# Shaping a minibinder against a Streptomyces condensation domain-containing protein

The starting design was a 67-residue, three-helix minibinder that sat against the helices and nearby loops of a condensation domain-containing protein from Streptomyces. All structures and binding effects described here were computed, and none was measured.

Target sequence: MGENSVEARLLSRMRRRAEATRIVRADREAGPQPLSFAQQRLWFLDRLTPDSADYLVPTVLRVRGALDVAALGTALTGLVARHEVLRTAFPADDDGTPRQVITAPWPVEVTVHDLRAEADAETRAGEVLRAEATRPFDLDAGRLLRADVVRLADDDQYLLLTLHHIVSDGWSSGILARELRELYAA

Starting design: SEKEKKFQKQLNKLTKKIEKEVNPHRKKNGRPLVSYSLISWFLRRYSGGGKEPISEEDIKDIVKFFQ

Structure prediction before any mutation:
């Protein structure tokens, strides 16, 4: 409460000062693009509290029926290829200034948590989902999207998609799920 | 410039002061330490690159925020 209130005041003050200062150095840089203030805020908070889950955006779907994990990985790779923001890293340069670096698509691997032999698979699934939904990303390295499948039965599983908020600009869980479903069916 | 050098000197001094106050407190409370460069980056942004002074009251708030 108090810490969040102080945080809100300081960040609001910093935002106002950044907005009032016009882009004085816009024409001196030709390399990687600077972060927006919203991105700078999320980058800073991630470094200030690197173990916090507050800046992670999990989406959980219950999938009934057969799920082709290889096809899912291919679809996720296609999603990353389609959207540059999903394949952006945020390293700091030598003076500590964050930069956004767009990378090539990578093969998105889907982690499978097989709980089909578990006596209490639903309780275990909740534990796995919570742990993976809160596992931090490394903003310097990028690859700020991951997928986990939690198998309850041959035809029943959870799909967890987790993004860092810094690349979740304007996305909703519905839009992400719809695009993934379309790519998966292709 | 002489103005830029003066600001950088003040920034370095203040960054070190804040780091020395913040990181022992974070260590005692089991929080990851904050880097010199992160504090320096924050102060530069907060001051608008030196266009706005950082008051003693601001320093107290910033230390509390980082702790």
């Amino acid at each position: 409460m108090g810490e969040n209130s102080v945080e809100a005041r300081l960040l609001s003050r910093m935002r106002r000062r950044a907005e009032a200062t016009r882009i004085v150095r816009a024409d001196r840089e030709a390399g990687p693009q600077p972060l927006s203030f919203a991105q700078q805020r999320l980058w800073f908070l991630d470094r200030l509290t690197p173990d916090s889950a507050d800046y992670l955006v999990p989406t959980v779907l219950r999938v009934r029926g057969a799920l082709d994990v290889a096809a899912l990985g291919t679809a996720l790779t296609g999603l990353v290829a389609r959207h540059e923001v999903l394949r952006t890293a945020f390293p700091a340069d030598d003076d500590g200034t964050p930069r956004q670096v767009i990378t090539a698509p990578w093969p998105v691997e889907v982690t499978v948590h097989d709980l089909r032999a578990e006596a209490d698979a639903e309780t275990r699934a909740g534990e796995v989902l919570r742990a993976e939904a809160t596992r931090p990303f490394d903003l310097d390295a990028g690859r700020l999207l991951r997928a986990d499948v939690v198998r309850l039965a041959d035809d029943d599983q959870y799909l967890l998609l987790t993004l860092h908020h810094i690349v979740s600009d304007g996305w909703s869980s519905g839009i992400l799920a719809r695009e993934l479903r379309e790519l998966y069916a292709a | 410039s002489e103005k830029e050098k003066k600001f950088q000197k003040q920034l370095n001094k203040l960054t070190k002061k804040i780091e020395k106050e913040v990181n022992p407190h974070r260590k005692k409370n089991g929080r990851p330490l904050v880097s010199y460069s992160l504090i320096s980056w924050f102060l530069r942004r907060y001051s608008g690159g030196g266009k706005e002074p950082i008051s003693e009251e601001d320093i107290k708030d910033i230390v509390k925020f980082f702790q």

The binder's L38, W41 and F42 (helix 2) and F65 and F66 (helix 3) covered a hydrophobic patch around target W43, F44 and L48. Binder Y46 lay against a helical stretch of the target where nonpolar L10 and M14 neighbored charged R13 and R17. Each design below was made from the best one so far, the incumbent, and compared with it.

## 1. E52D

Binder E52, in a loop, rested against target R17. The E52D variant was predicted to bind about as well as the incumbent and was not kept. D52 held that contact and added a salt bridge to R17, so either acidic side chain appeared adequate.

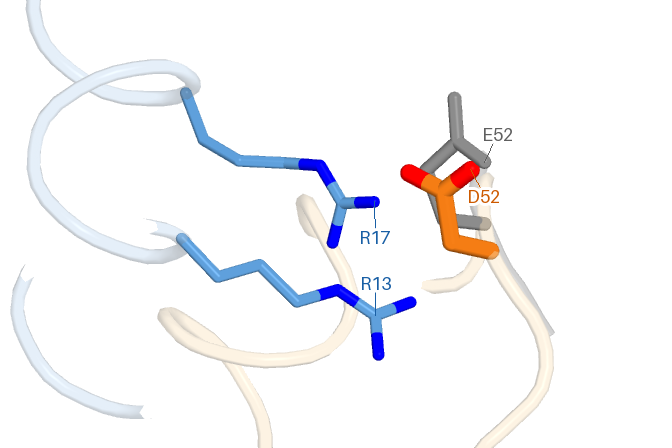
E52D beside target R13 and R17, with the old side chain gray, the new one orange and target residues blue. Each close-up shows one of several predicted models, with close polar atoms joined by dashes; the description keeps to bonds found in a majority of the models.

## 2. R31Y

Binder R31, also in a loop, only grazed target L48 and T49. Modeling suggested that, upon R31Y, the binder lost much of its affinity. Y31 made no lasting contact with the target, but so small a change in contacts did not explain the size of the loss.

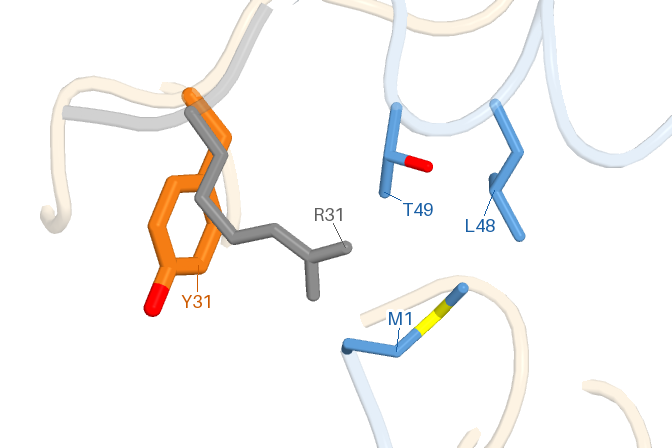
R31Y near target L48 and T49.

## 3. W41H

Binder W41, on helix 2, nestled against target Q40, W43, F44 and P98. Bearing W41H, the binder was expected to bind far less strongly. It could not be placed reliably on the target, perhaps because the smaller, more polar histidine covered this aromatic patch poorly.

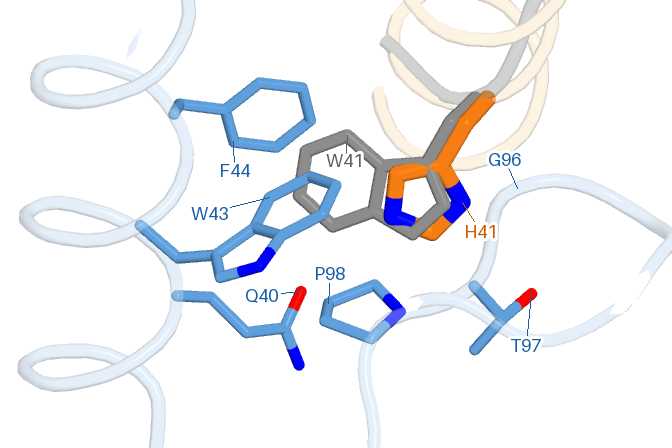
W41H among target Q40, W43, F44 and P98.

## 4. Y46A

Binder Y46, on helix 2, touched target L10, R13, M14 and R17, and hydrogen-bonded to R13 and, through the backbone, to R17. For the Y46A variant, predicted binding strength shrank. A46 made only a backbone hydrogen bond to target R13, while binder E52 gained a salt bridge with that arginine. These apparently did not make up for the lost packing.

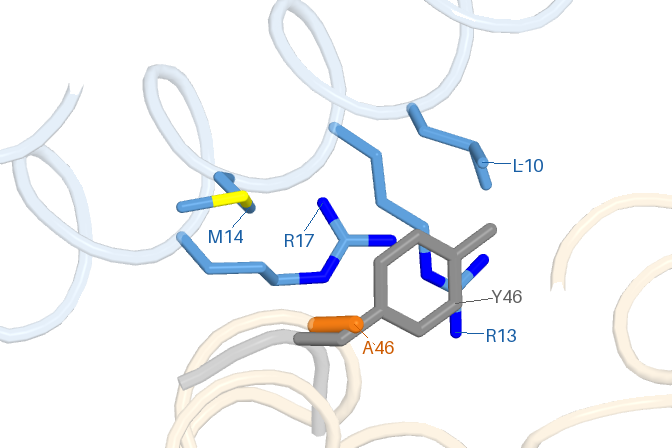
Y46A facing target L10, R13, M14 and R17.

## 5. F42W and Y46G

Binder F42 met target M14 and F44, one helical turn from Y46 and its contacts around target R13. The double variant was predicted to be a far weaker binder than the incumbent. No dependable bound arrangement emerged. Tryptophan may have crowded the interface, or glycine may have removed packing and loosened the helix.

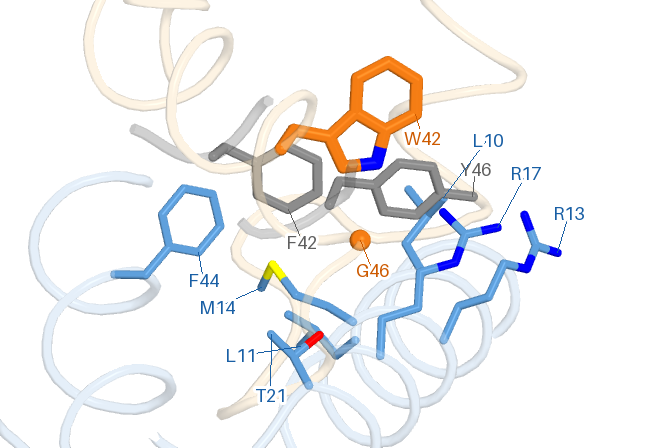
F42W and Y46G overlaid on the incumbent's pose, with target L10, R13, M14, R17 and F44.

## 6. R26K and I62T

Binder R26, on helix 1, hydrogen-bonded to the backbone of target L48, and I62, on helix 3, touched target L10. With both mutations, modeling suggested a large loss of affinity. The binder's placement became uncertain. Lysine's shorter reach or threonine's polarity could have been responsible, but neither was tested alone.

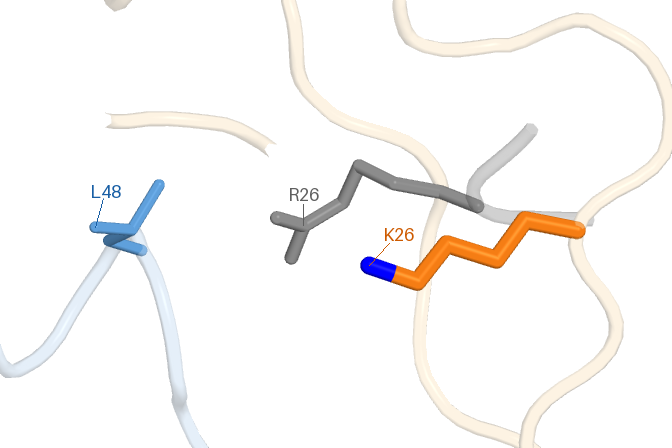
R26K overlaid on the incumbent's pose, beside target L48.

## 7. P32F

Binder P32 leaned on target P50, loop against loop. Bearing P32F, the binder was predicted to bind less strongly. Yet F32 touched both target P50 and D51, and binder W41 reached target G96. The contacts did not explain the decline; proline's rigidity may have helped to shape the loop.

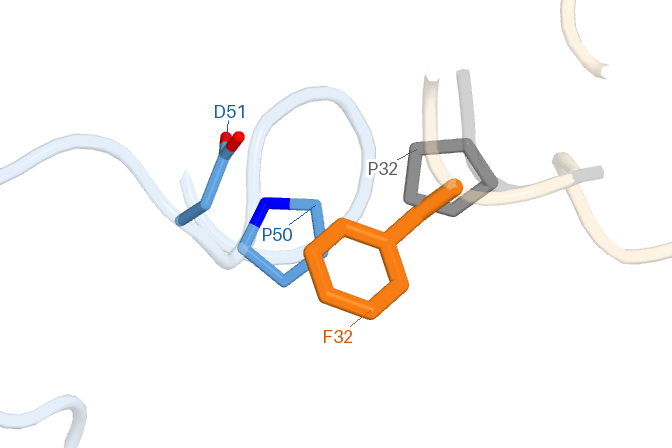
P32F next to target P50 and D51.

## 8. D61E

Binder D61, on helix 3, lay against target L10. For the D61E variant, computed binding strength stayed about the same, and the incumbent stood. The longer E61 exchanged that contact for a salt bridge with target R9, seemingly an even trade.

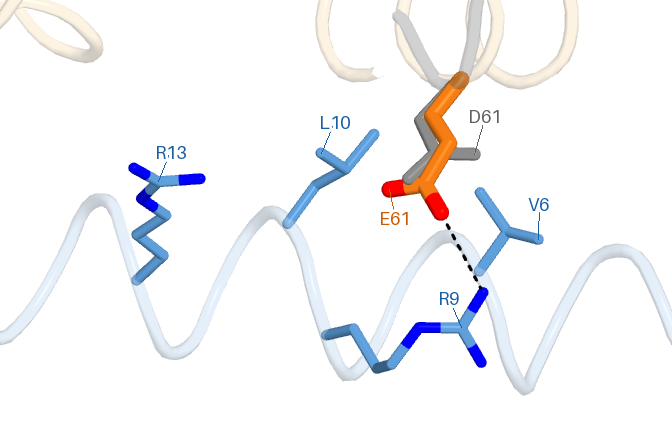
D61E with target V6, R9, L10 and R13.

## 9. Y46F and D61F

Binder Y46 and D61 both touched target L10, and Y46 also hydrogen-bonded to target R13. The variant with both phenylalanines was a much weaker binder in the prediction. Its contacts could not be assigned with confidence. Losing the tyrosine hydroxyl, or replacing an acid with a bulky ring near the target's arginines, might have been costly.

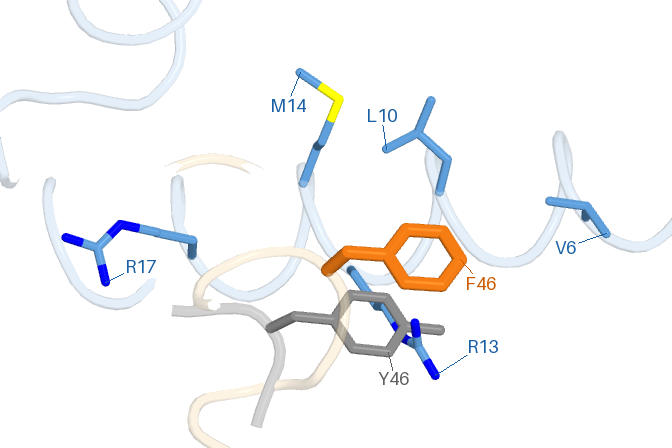
Y46F with target L10, R13, M14 and R17.

## 10. R45I

Binder R45, on helix 2, lay along target Q40 and hydrogen-bonded to it. Modeling suggested that, upon R45I, the binder roughly retained its affinity, and the mutation was not kept. I45 touched target M14 instead, and binder W41 reached target G96. The new packing plausibly offset the lost hydrogen bond.

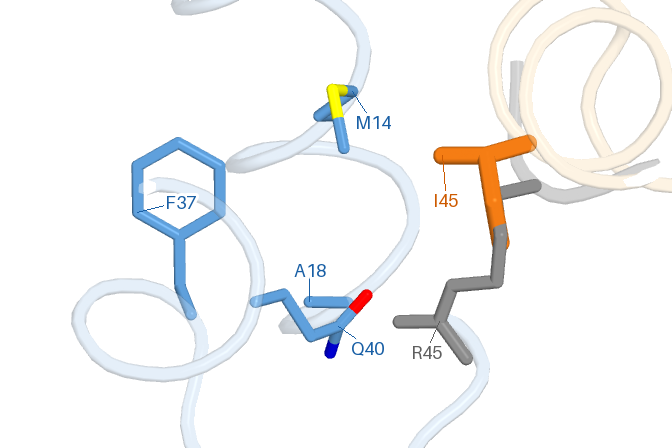
R45I near target M14 and Q40.

## 11. Y46L and I62G

Binder Y46 and I62 met target L10 from separate helices. Bearing Y46L and I62G, the binder was expected to bind far more weakly. It found no well-defined position on the target. Glycine may have uncovered target L10 and destabilized helix 3, although leucine's share in the loss remained unknown.

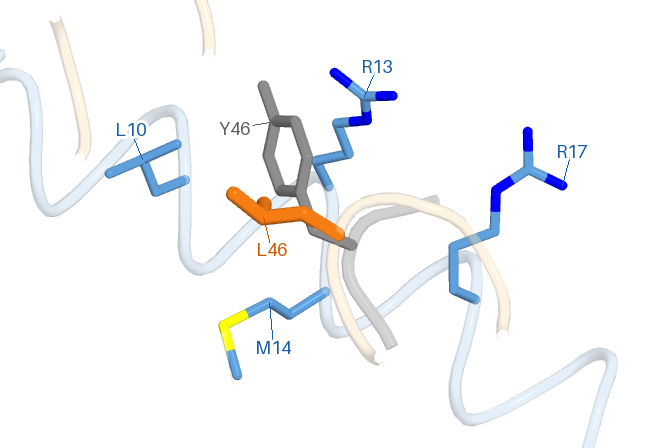
Y46L alongside target L10, R13, M14 and R17.

## 12. F42M and Y46Q

The rings of binder F42 and Y46 shared target M14, and F42 also touched target F44. For the double variant, predicted binding strength fell sharply. The modeled complex was too uncertain to interpret. Swapping two rings for flexible side chains may have left helix 2 fitting the target poorly.

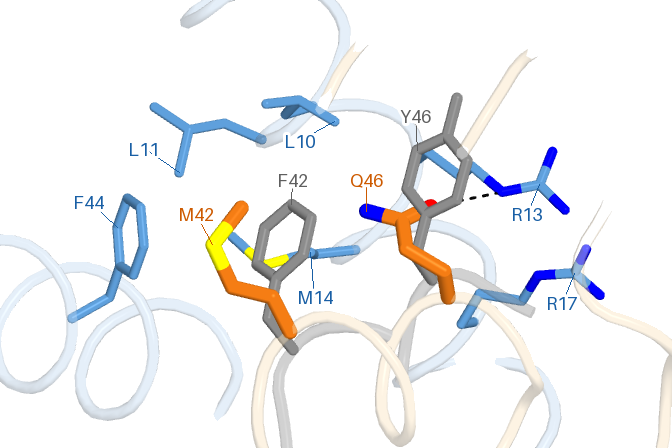
F42M and Y46Q with target L10, R13, M14, R17 and F44.

## 13. R45V and Y46I

Binder R45 engaged target Q40, while its neighbor Y46 spanned target L10, R13, M14 and R17. The variant with R45V and Y46I was predicted to be a stronger binder and became the incumbent, carrying both mutations forward.

V45 settled against target M14, and I46 touched target R13 and made a backbone hydrogen bond to it. Elsewhere, binder W41 reached target G96, binder R44 hydrogen-bonded to the backbone of target D95, and binder E52 formed a salt bridge with target R13. The compact, branched pair may have let the binder seat itself better, but neither mutation was tested alone.

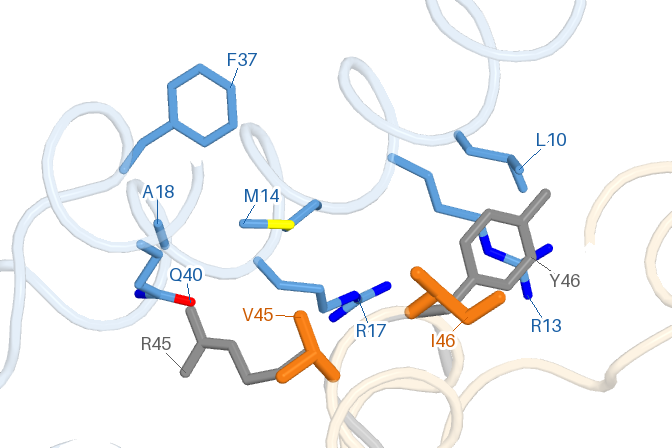
R45V and Y46I with target R13, M14, R17 and Q40.

## 14. F42A

In the new incumbent, binder F42 contacted target L10 and F44. Modeling suggested that, upon F42A, affinity dropped steeply. No trustworthy pose remained. Alanine probably left a gap where the ring had linked two hydrophobic parts of the target.

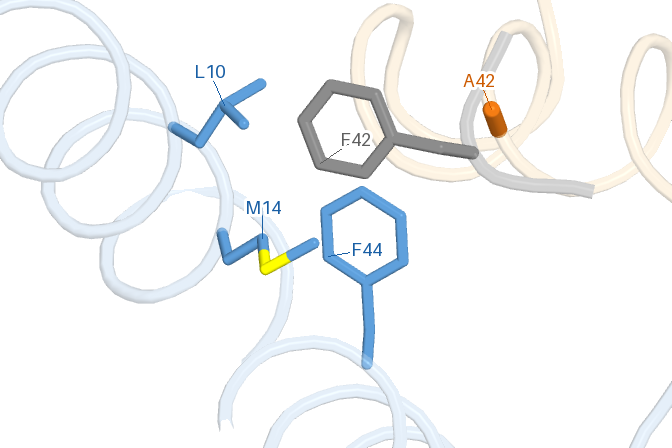
F42A facing target L10, M14 and F44.

## 15. S37Q and K64D

Binder S37, on helix 2, brushed target D95 and G96, and K64, on helix 3, skimmed target G2, E3 and V6. Bearing both mutations, the binder was predicted to bind with essentially unchanged strength, and neither was kept. Q37 lightly touched target D94, D95 and G96, and D64 grazed only V6. Both positions seemed peripheral.

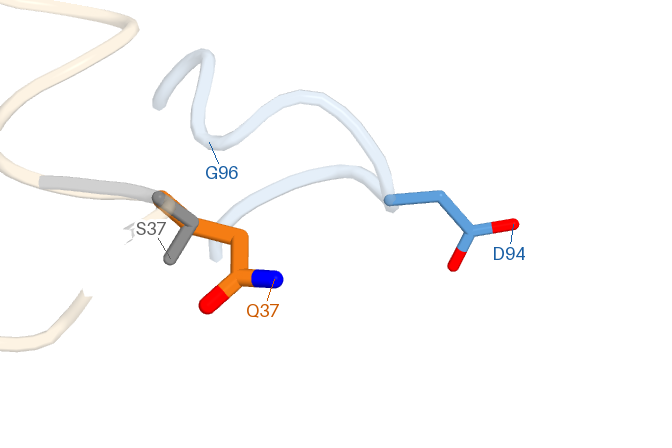
S37Q near target D94 and G96.

## 16. F65L

Binder F65, on helix 3, pressed against target E7, L10, F44 and L48. For the F65L variant, predicted binding strength grew, and it became the incumbent. L65 touched the same residues, so the contacts alone did not explain the gain; leucine may have fitted the space more comfortably.

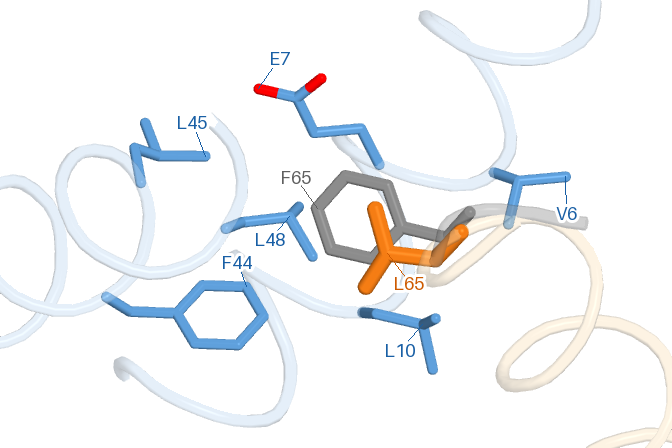
F65L among target E7, L10, F44 and L48.

## The final design and what the target favored

The best design carried R45V, Y46I and F65L. It had a confidently modeled interface and was predicted to bind far more strongly than the start.

Final design: SEKEKKFQKQLNKLTKKIEKEVNPHRKKNGRPLVSYSLISWFLRVISGGGKEPISEEDIKDIVKLFQ

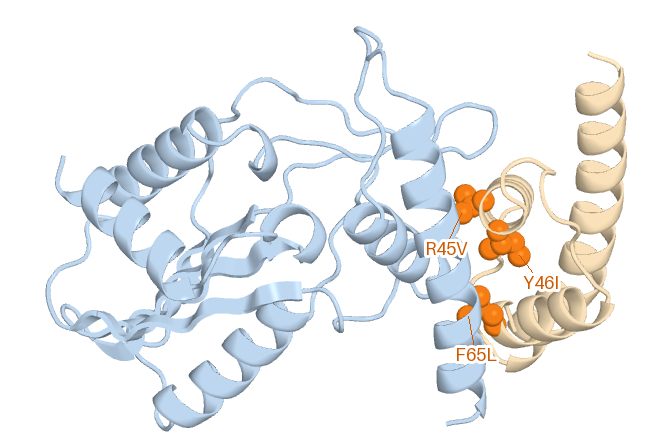
The final complex, with the target pale blue, the binder pale orange and the side chains changed by R45V, Y46I and F65L as orange spheres.

The predictions favored a hydrophobic binder face over target L10, M14, W43, F44 and L48. It relied on large aromatics at binder positions 41 and 42, supported by nonpolar L38, I62 and F66. Leucine did better than phenylalanine at 65, and valine at 45 paired well with isoleucine at 46.

Around this core, the favored design set acidic E52, D58 and D61 against target R9, R13, R16 and R17. Binder R26, R31 and R44 made polar contacts with target L48, T49 and D95, respectively. Exchanging one acid for the other at 52 or 61 made little difference.

The predictions argued against histidine at binder position 41, alanine at 42 or 46, and aromatic replacements for loop residues R31 and P32. Glycine or threonine at 62, and the other replacements at 42 and 46, fared poorly in pairs, so their individual costs remained uncertain.